# Swaps in a minibinder against a hemin binding protein

The target is a hemin binding protein from Gammaproteobacteria.

Target sequence: MMFKSKLATFVGALVLAGSSFAAQGIPQSCPGINAIQSEGLPNAGEIFQGMYLAYNVSNYATPSNWVFIMGPVMADSEEMALESSNGLLATMSGTPEPQNDNEGNWICEYDTNEPNVAALAIQADDMISPLRMARYLRRAH

Starting binder: QRKEFLSRLTEKQYENFKKFLRNFYKSIVENSSHMSEEAEEIVSDEEIEEVFYIFYEIYERFSN

Structure prediction before any mutation:
């Protein structure tokens, strides 16, 4: 009930060149957690001083392409960040519905055992800007 | 606050973040049929600094 204002707060200015990579329809459902968990998180990168984001790009057996992002996680290395993130992925729950950010982007939010760690699937038709990604992660706390 | 934080960023931190952006957007492009590979080159320096500041705010919350 109180999250409409938080969602609007998370929608920041999108600074990207070009449009989406390929046109895709409006998603009817979010990726299932079993599909996300079965692929795991093969990629992680340090974004700031021991703070990492883990991610995977897949259609997750849906008609859409998605980027799934988990983070931030604090770790001493990429290998440790992957281990930690995949551990949290195993605790993931939720059957979210796709939410529109009022600019045509479709986002799914999932739950984990760590409330400070966001788990998001974003329809990859729209290039997500680093600024928007950071804003979503900030508000997940 | 922001000015002090930004003045303390190192070239290594900028390069690590650019590496993350390049790899992240490369993953997205490789799952598309005809998209650009240089997504990180379209991100302005001002946007990069704002992103760093937001992640600093997140880092501070993790530190309590």
């Amino acid at each position: 009930m109180m999250f409409k204002s938080k969602l609007a707060t998370f929608v920041g200015a999108l600074v990207l060149a070009g449009s989406s990579f390929a046109a895709q329809g409006i998603p009817q459902s979010c990726p299932g957690i079993n599909a996300i968990q079965s692929e795991g998180l093969p990629n992680a990168g340090e974004i700031f001083q021991g703070m990492y984001l883990a991610y995977n790009v897949s259609n997750y057996a849906t008609p859409s392409n998605w980027v799934f992002i988990m983070g931030p996680v604090m770790a001493d290395s990429e290998e440790m960040a992957l281990e930690s993130s995949n551990g949290l992925l195993a605790t993931m729950s939720g059957t979210p519905e796709p939410q529109n950010d009022n600019e045509g982007n479709w986002i799914c939010e999932y739950d984990t055992n760590e409330p400070n760690v966001a788990a998001l699937a974003i329809q990859a038709d729209d290039m997500i800007s680093p600024l928007r990604m950071a804003r979503y992660l900030r508000r997940a706390h | 606050q922001r000015k002090e934080f930004l003045s303390r960023l190192t070239e290594k931190q900028y390069e690590n973040f650019k590496k993350f952006l390049r790899n992240f957007y490369k993953s997205i492009v490789e799952n598309s049929s005809h998209m650009s590979e240089e997504a990180e080159e379209i991100v302005s320096d001002e946007e990069i600094e704002e992103v760093f500041y937001i992640f600093y705010e997140i880092y501070e919350r993790f530190s309590n």

Every structure and binding outcome here is a computational prediction, and none comes from an assay.

## Step 1: Gln13Met, Asn23Tyr, Phe55Ala, Ile58Met

In the starting binder, the first baseline, Gln13 and Asn23 only graze the target. Phe55 rests on target Ile47, Met51, Ala134 and Leu137, and Ile58 on target Pro72, Leu137, Arg138 and His141. Together the swaps are predicted to reduce affinity. No reliable pose emerges; losing the large Phe55 ring is a plausible cause.

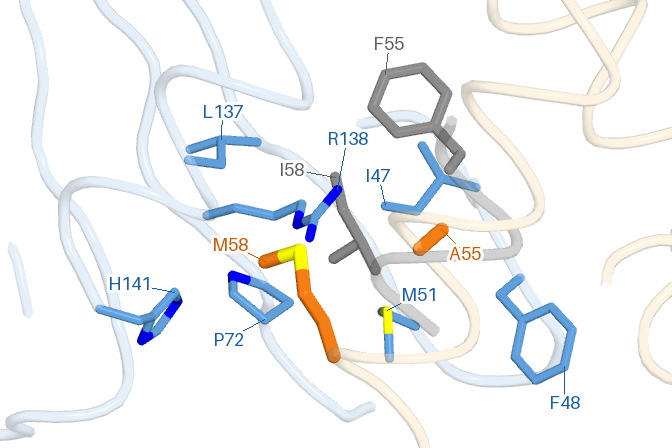
Ile58Met and Phe55Ala near target Ile47, Met51 and Leu137, with old side chains gray, new ones orange and target residues blue. Only one of the repeated predictions is pictured each time, with dashes for its possible hydrogen bonds; a bond that most other predictions lack is treated as absent in the text.

## Step 2: Phe20Lys, Phe24Gly, Glu47Arg, Arg61Gln

Binder Phe20 covers target Gly45, Ile47, Leu53 and Tyr55, while Phe24 meets target Tyr55, Val67, Ile69 and Met133. Binder Glu47 touches target Leu131, and Arg61 hydrogen-bonds to the target's Arg138 backbone. Predicted binding deteriorates, and the pose is unresolved. Lysine and glycine probably suit this hydrophobic surface poorly.

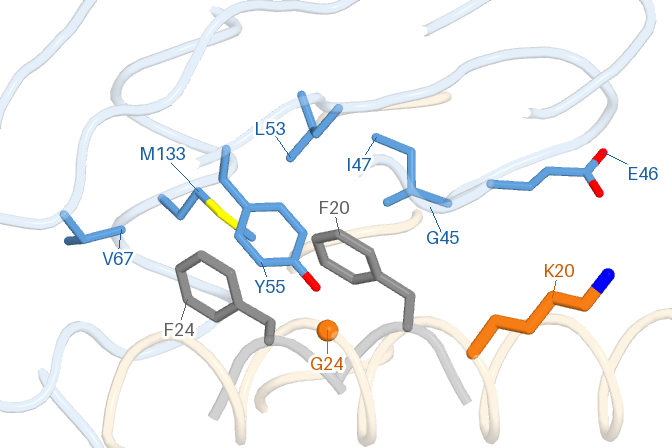
Phe20Lys and Phe24Gly, overlaid on the earlier pose, near target Ile47, Tyr55 and Val67.

## Step 3: Phe20Tyr, Phe24Leu

These milder swaps replace the same two rings flanking target Tyr55. With them, predicted binding goes down. No dependable pose explains why, though a hydroxyl at binder position 20 may be awkward to bury.

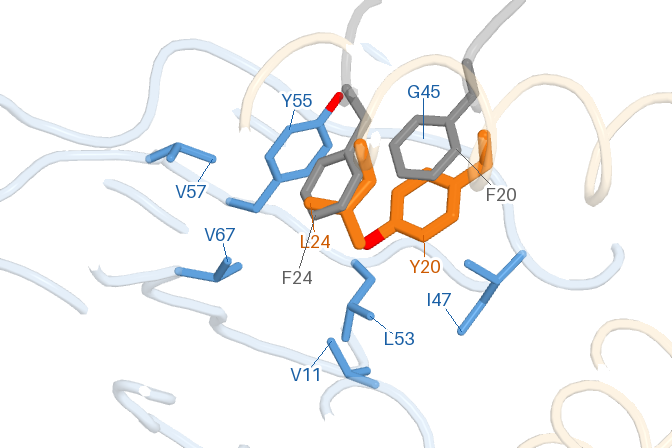
Phe20Tyr and Phe24Leu near target Ile47, Leu53 and Tyr55.

## Step 4: Gln13Asp

Binder Gln13, on helix 2, brushes target Phe48 and Gln49. This swap is predicted to enhance affinity greatly and becomes the baseline. Asp13 packs against both residues and hydrogen-bonds to Gln49. The pose shifts, bringing binder Leu9 onto target Phe48 and binder Phe17 onto target Pro130. The shorter side chain may allow a closer fit.

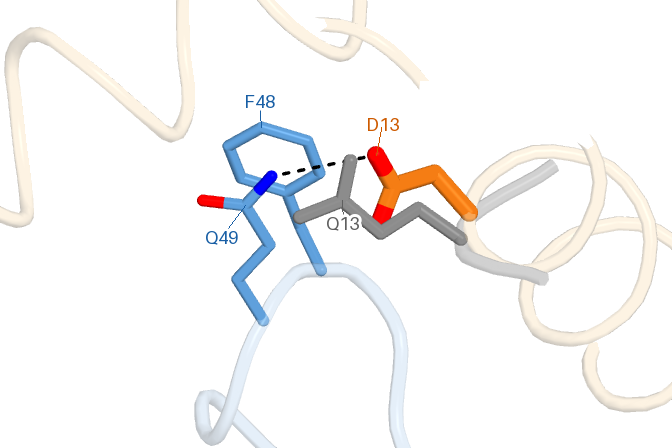
Gln13Asp beside target Phe48 and Gln49, with the old binder overlaid on the new pose.

## Step 5: Leu21Phe, Arg22Tyr, Glu40Trp, Ile54Glu

Binder Leu21 sits on target Pro130, and Ile54 on target Ala134 and Arg138. Binder Arg22 and Glu40 skim target Val11. Binding probably persists about unchanged, so the baseline stands.

Phe21 additionally reaches target Ile47 and Met133, Trp40 lies on target Val11 and Gly12, and Tyr22 makes no lasting contact. Glu54 forms salt bridges with target Arg135 and Arg138. Losses elsewhere, including binder Phe17 on target Ile47, may offset these gains.

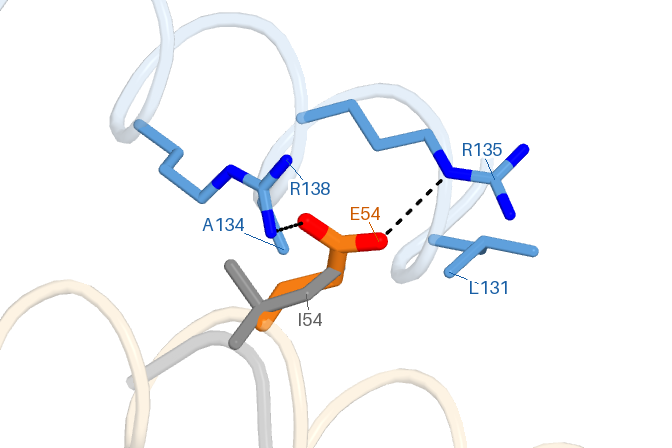
Ile54Glu near target Ala134, Arg135 and Arg138.

## Step 6: Phe55Lys

Binder Phe55, on helix 3, nestles among target Ile47, Phe48, Met51, Ala134 and Leu137. With lysine here, predicted binding drops sharply. No credible pose remains, likely because a charge replaces a ring in wholly nonpolar surroundings.

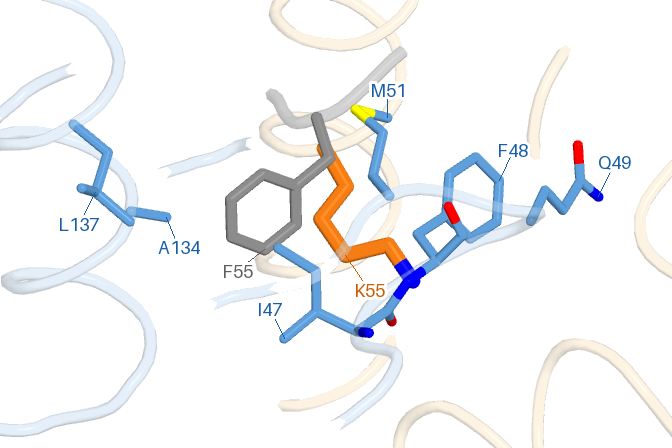
Phe55Lys, overlaid on the earlier pose, among target Ile47, Phe48, Met51 and Leu137.

## Step 7: Tyr56Lys, Ile58Met

Binder Tyr56 lightly touches target Phe48 and Met51, while Ile58 contacts target Pro72, Leu137 and Arg138. The pair is predicted to enhance affinity and joins the baseline. The pose shifts, but Met58 keeps the same partners and Lys56 remains peripheral. Flexible methionine may fit better, though the contacts single out neither swap.

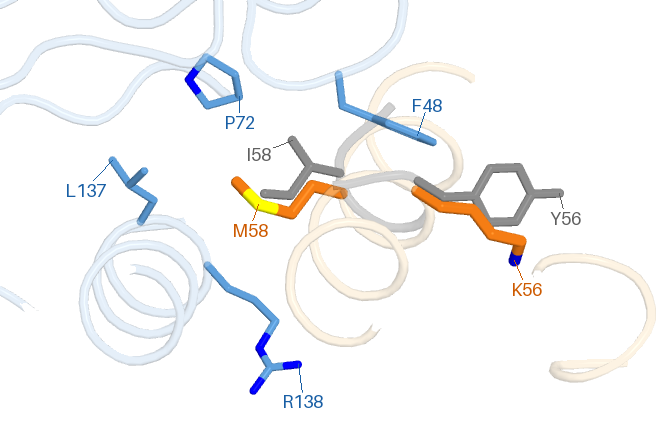
Ile58Met and Tyr56Lys near target Phe48, Pro72, Leu137 and Arg138.

## Step 8: Tyr25Met

Binder Tyr25 hydrogen-bonds to the backbone of target Ile128. Binding probably deteriorates severely with this swap, and the baseline holds. Met25 only grazes Ile128, and the bond from binder Asp13 to target Gln49 also disappears. Without a hydroxyl, methionine presumably cannot tether helix 2 to this target loop.

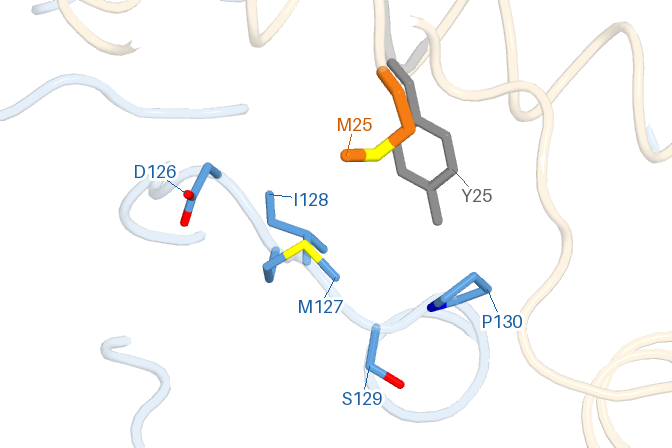
Tyr25Met beside target Met127, Ile128 and Ser129.

## Step 9: Phe24Leu, Ser27His, Asn31Gln, Glu38Asp

Binder Phe24 spans target Tyr55, Val67, Ile69 and Met133. Ser27 skirts target Tyr55, Asn31 contacts target Val57 and Asn65, and Glu38 has no steady partner. With these swaps, predicted binding falls steeply, leaving the baseline in place.

Leu24 keeps only target Tyr55 and Met133. His27 hydrogen-bonds to target Tyr55 and Gln31 to target Asn65, while Asp38 stays free. Binder Asp13 and Asn16 lose their bonds to target Gln49 and Glu46, so the longer side chains at 27 and 31 may unsettle the helix.

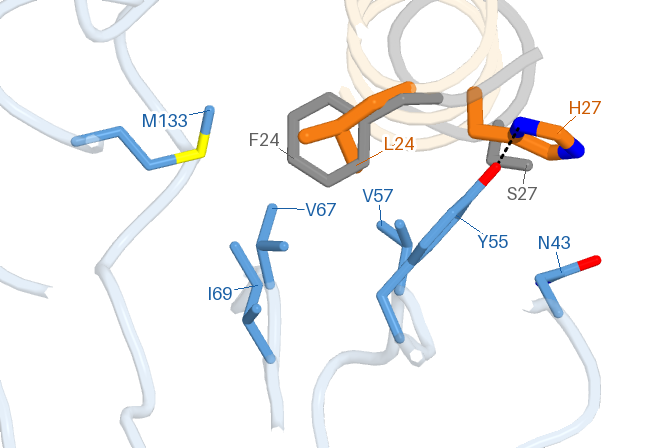
Phe24Leu and Ser27His near target Tyr55, Val57 and Val67.

## Step 10: Ile42Ala, Val51Ser

Binder Ile42, in a loop, has no regular target contact, while Val51 lies against target Pro130, Leu131 and Ala134. The pair is predicted to reduce affinity greatly and is dropped. Ser51 loses Ala134, Ala42 stays unengaged, and the pose moves. Serine is probably too small and polar here, although Ile42 might also support the binder's fold.

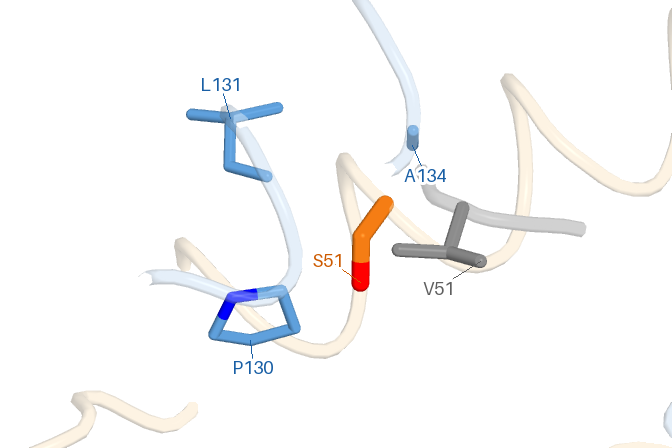
Val51Ser against target Pro130, Leu131 and Ala134.

## Step 11: Asp13Ser, Phe17Ile, Leu21Phe, Glu37Ala

Binder Asp13 engages target Phe48 and Gln49, Phe17 bridges target Ile47 and Pro130, Leu21 touches target Pro130, and Glu37 lacks a steady partner. Binding probably stays about the same, and so does the baseline.

In a shifted pose, Ser13 keeps only target Phe48 and Ile17 only target Ile47. Phe21 adds target Met133, perhaps compensating, and Ala37 remains free. The hydrogen bond to target Gln49 appears dispensable in this combination.

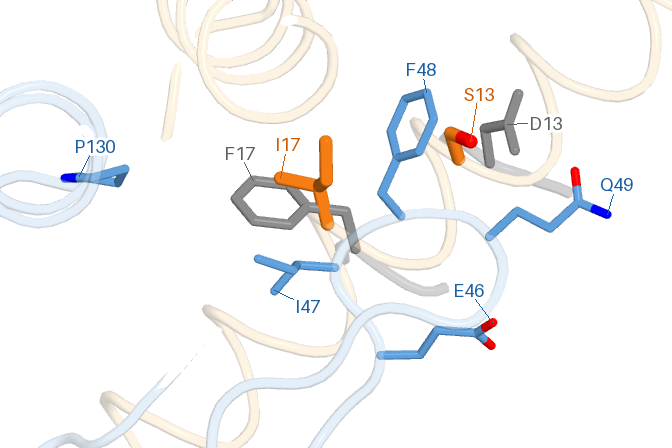
Phe17Ile and Asp13Ser near target Ile47, Phe48, Gln49 and Pro130.

## Step 12: Ser63Phe

Binder Ser63, at the end of helix 3, makes no consistent target contact. With phenylalanine here, predicted binding goes far down, and the swap is discarded. Phe63 does reach target Met74, and the contacts leave the loss unexplained.

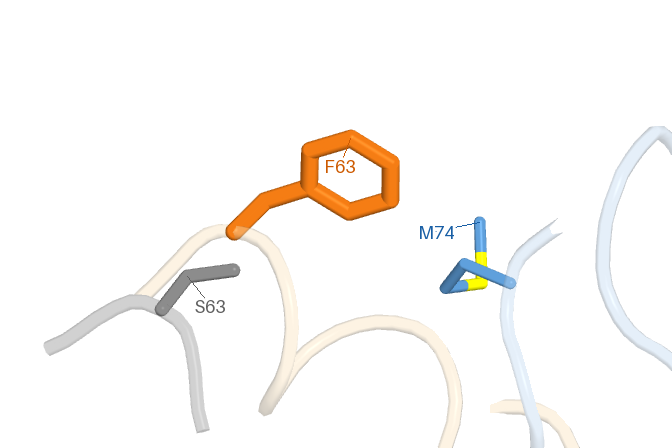
Ser63Phe beside target Met74.

## Step 13: Ile54Leu

Binder Ile54 leans on target Ala134 and Arg138. This swap is predicted to reduce affinity greatly and is not kept. The pose changes, and Leu54 leaves both partners, merely brushing target Phe10 and Ala13. Since glutamate is tolerated in step 5 alongside other swaps, staying against this target helix may matter more than hydrophobicity.

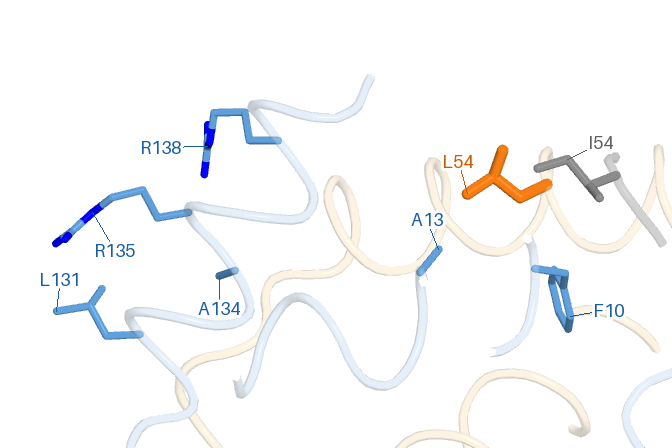
Ile54Leu with target Phe10, Ala13, Ala134 and Arg138.

## Step 14: Asn16Ala, Phe24Leu, Glu57Gln, Arg61Glu

Binder Asn16 hydrogen-bonds to target Glu46, and Phe24 covers target Tyr55, Val67, Ile69 and Met133. Glu57 forms a salt bridge with target Arg138, which binder Arg61 only grazes. Binding probably improves, and all four swaps enter the baseline.

Glu61 takes over the salt bridge from position 57 and hydrogen-bonds to target His141. Ala16 and Gln57 make only glancing contact, and Leu24 retains just target Tyr55. The pose shifts, bringing binder Lys18, Tyr25 and Met35 onto the target's N-terminal segment. Replacing a positive charge near target Arg138 with a negative one plausibly helps, but no swap is isolated. Leu24 evidently need not be harmful, despite steps 3 and 9.

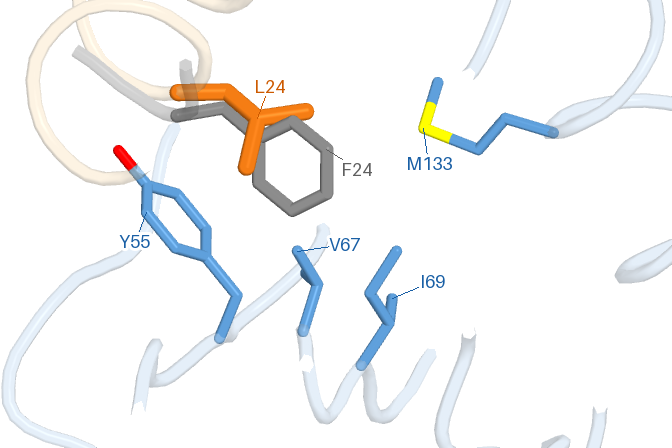
Phe24Leu near target Tyr55, Val67, Ile69 and Met133.

## Step 15: Phe20Leu, Leu24Met, Val29Thr, Glu38Asp

Binder Phe20 covers target Gly45, Ile47, Leu53, Tyr55 and Met133, with Leu24 also on target Tyr55. Val29 skims target Ala13, and Glu38 rests on target Val15. With these swaps, predicted binding plunges, and the baseline stays. The pose is undetermined, but leucine may be too small to replace the broad Phe20 ring.

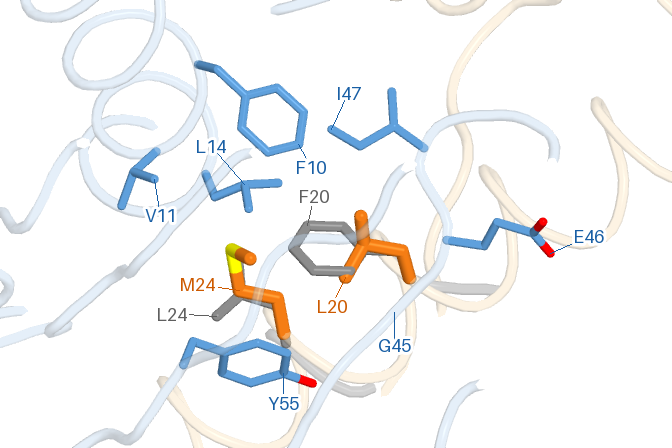
Phe20Leu and Leu24Met near target Gly45, Ile47 and Tyr55.

## Step 16: Tyr25Met

Binder Tyr25 now packs against target Gly12 as well as bonding to the target's Ile128 backbone. The swap is predicted to reduce affinity greatly and is dropped. No trustworthy pose forms. As in step 8, the ring and its hydroxyl seem important.

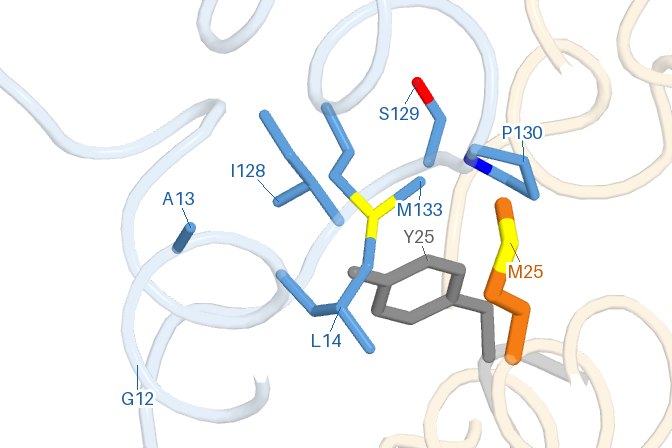
Tyr25Met near target Gly12, Ile128 and Pro130.

## What the predictions favor

The best design is the step 14 baseline, carrying Gln13Asp, Asn16Ala, Phe24Leu, Tyr56Lys, Glu57Gln, Ile58Met and Arg61Glu. It is predicted to bind far better than the starting binder, with a confidently modelled interface.

Final binder: QRKEFLSRLTEKDYEAFKKFLRNLYKSIVENSSHMSEEAEEIVSDEEIEEVFYIFKQMYEEFSN

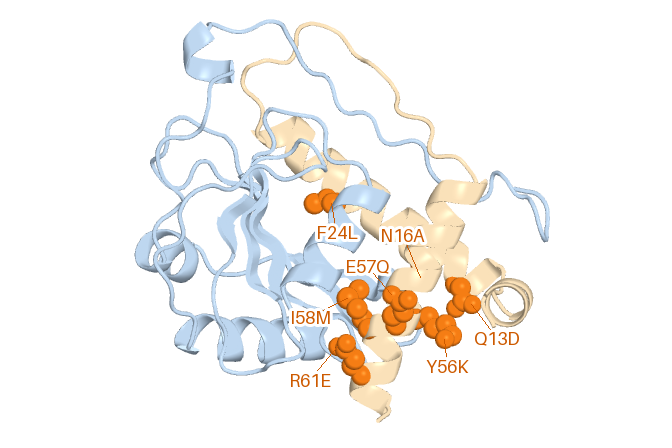
The final complex, with the target pale blue, the binder pale orange and side chains that differ from the start as orange spheres.

The predictions favor a hydrophobic core across binder helices 2 and 3. Phe55 sits against target Ile47, Phe48 and Met51, Val51 against target Pro130 and Leu131, and Ile54 against target Ala134. Binder Phe20 covers the target strands around Leu53 and Tyr55; every variant replacing it fares worse, though always with other swaps. Leucine can serve at binder position 24, and methionine at 58.

Around that core, they favor binder Tyr25 for the target's Ile128 backbone, a short polar residue at 13, best supported as aspartate beside target Gln49, and an acidic side chain near target Arg138.

They disfavor lysine at binder position 55, methionine at 25, leucine at 54, phenylalanine at 63 and, less certainly, serine at 51. Extra contacts alone do not ensure better predicted binding.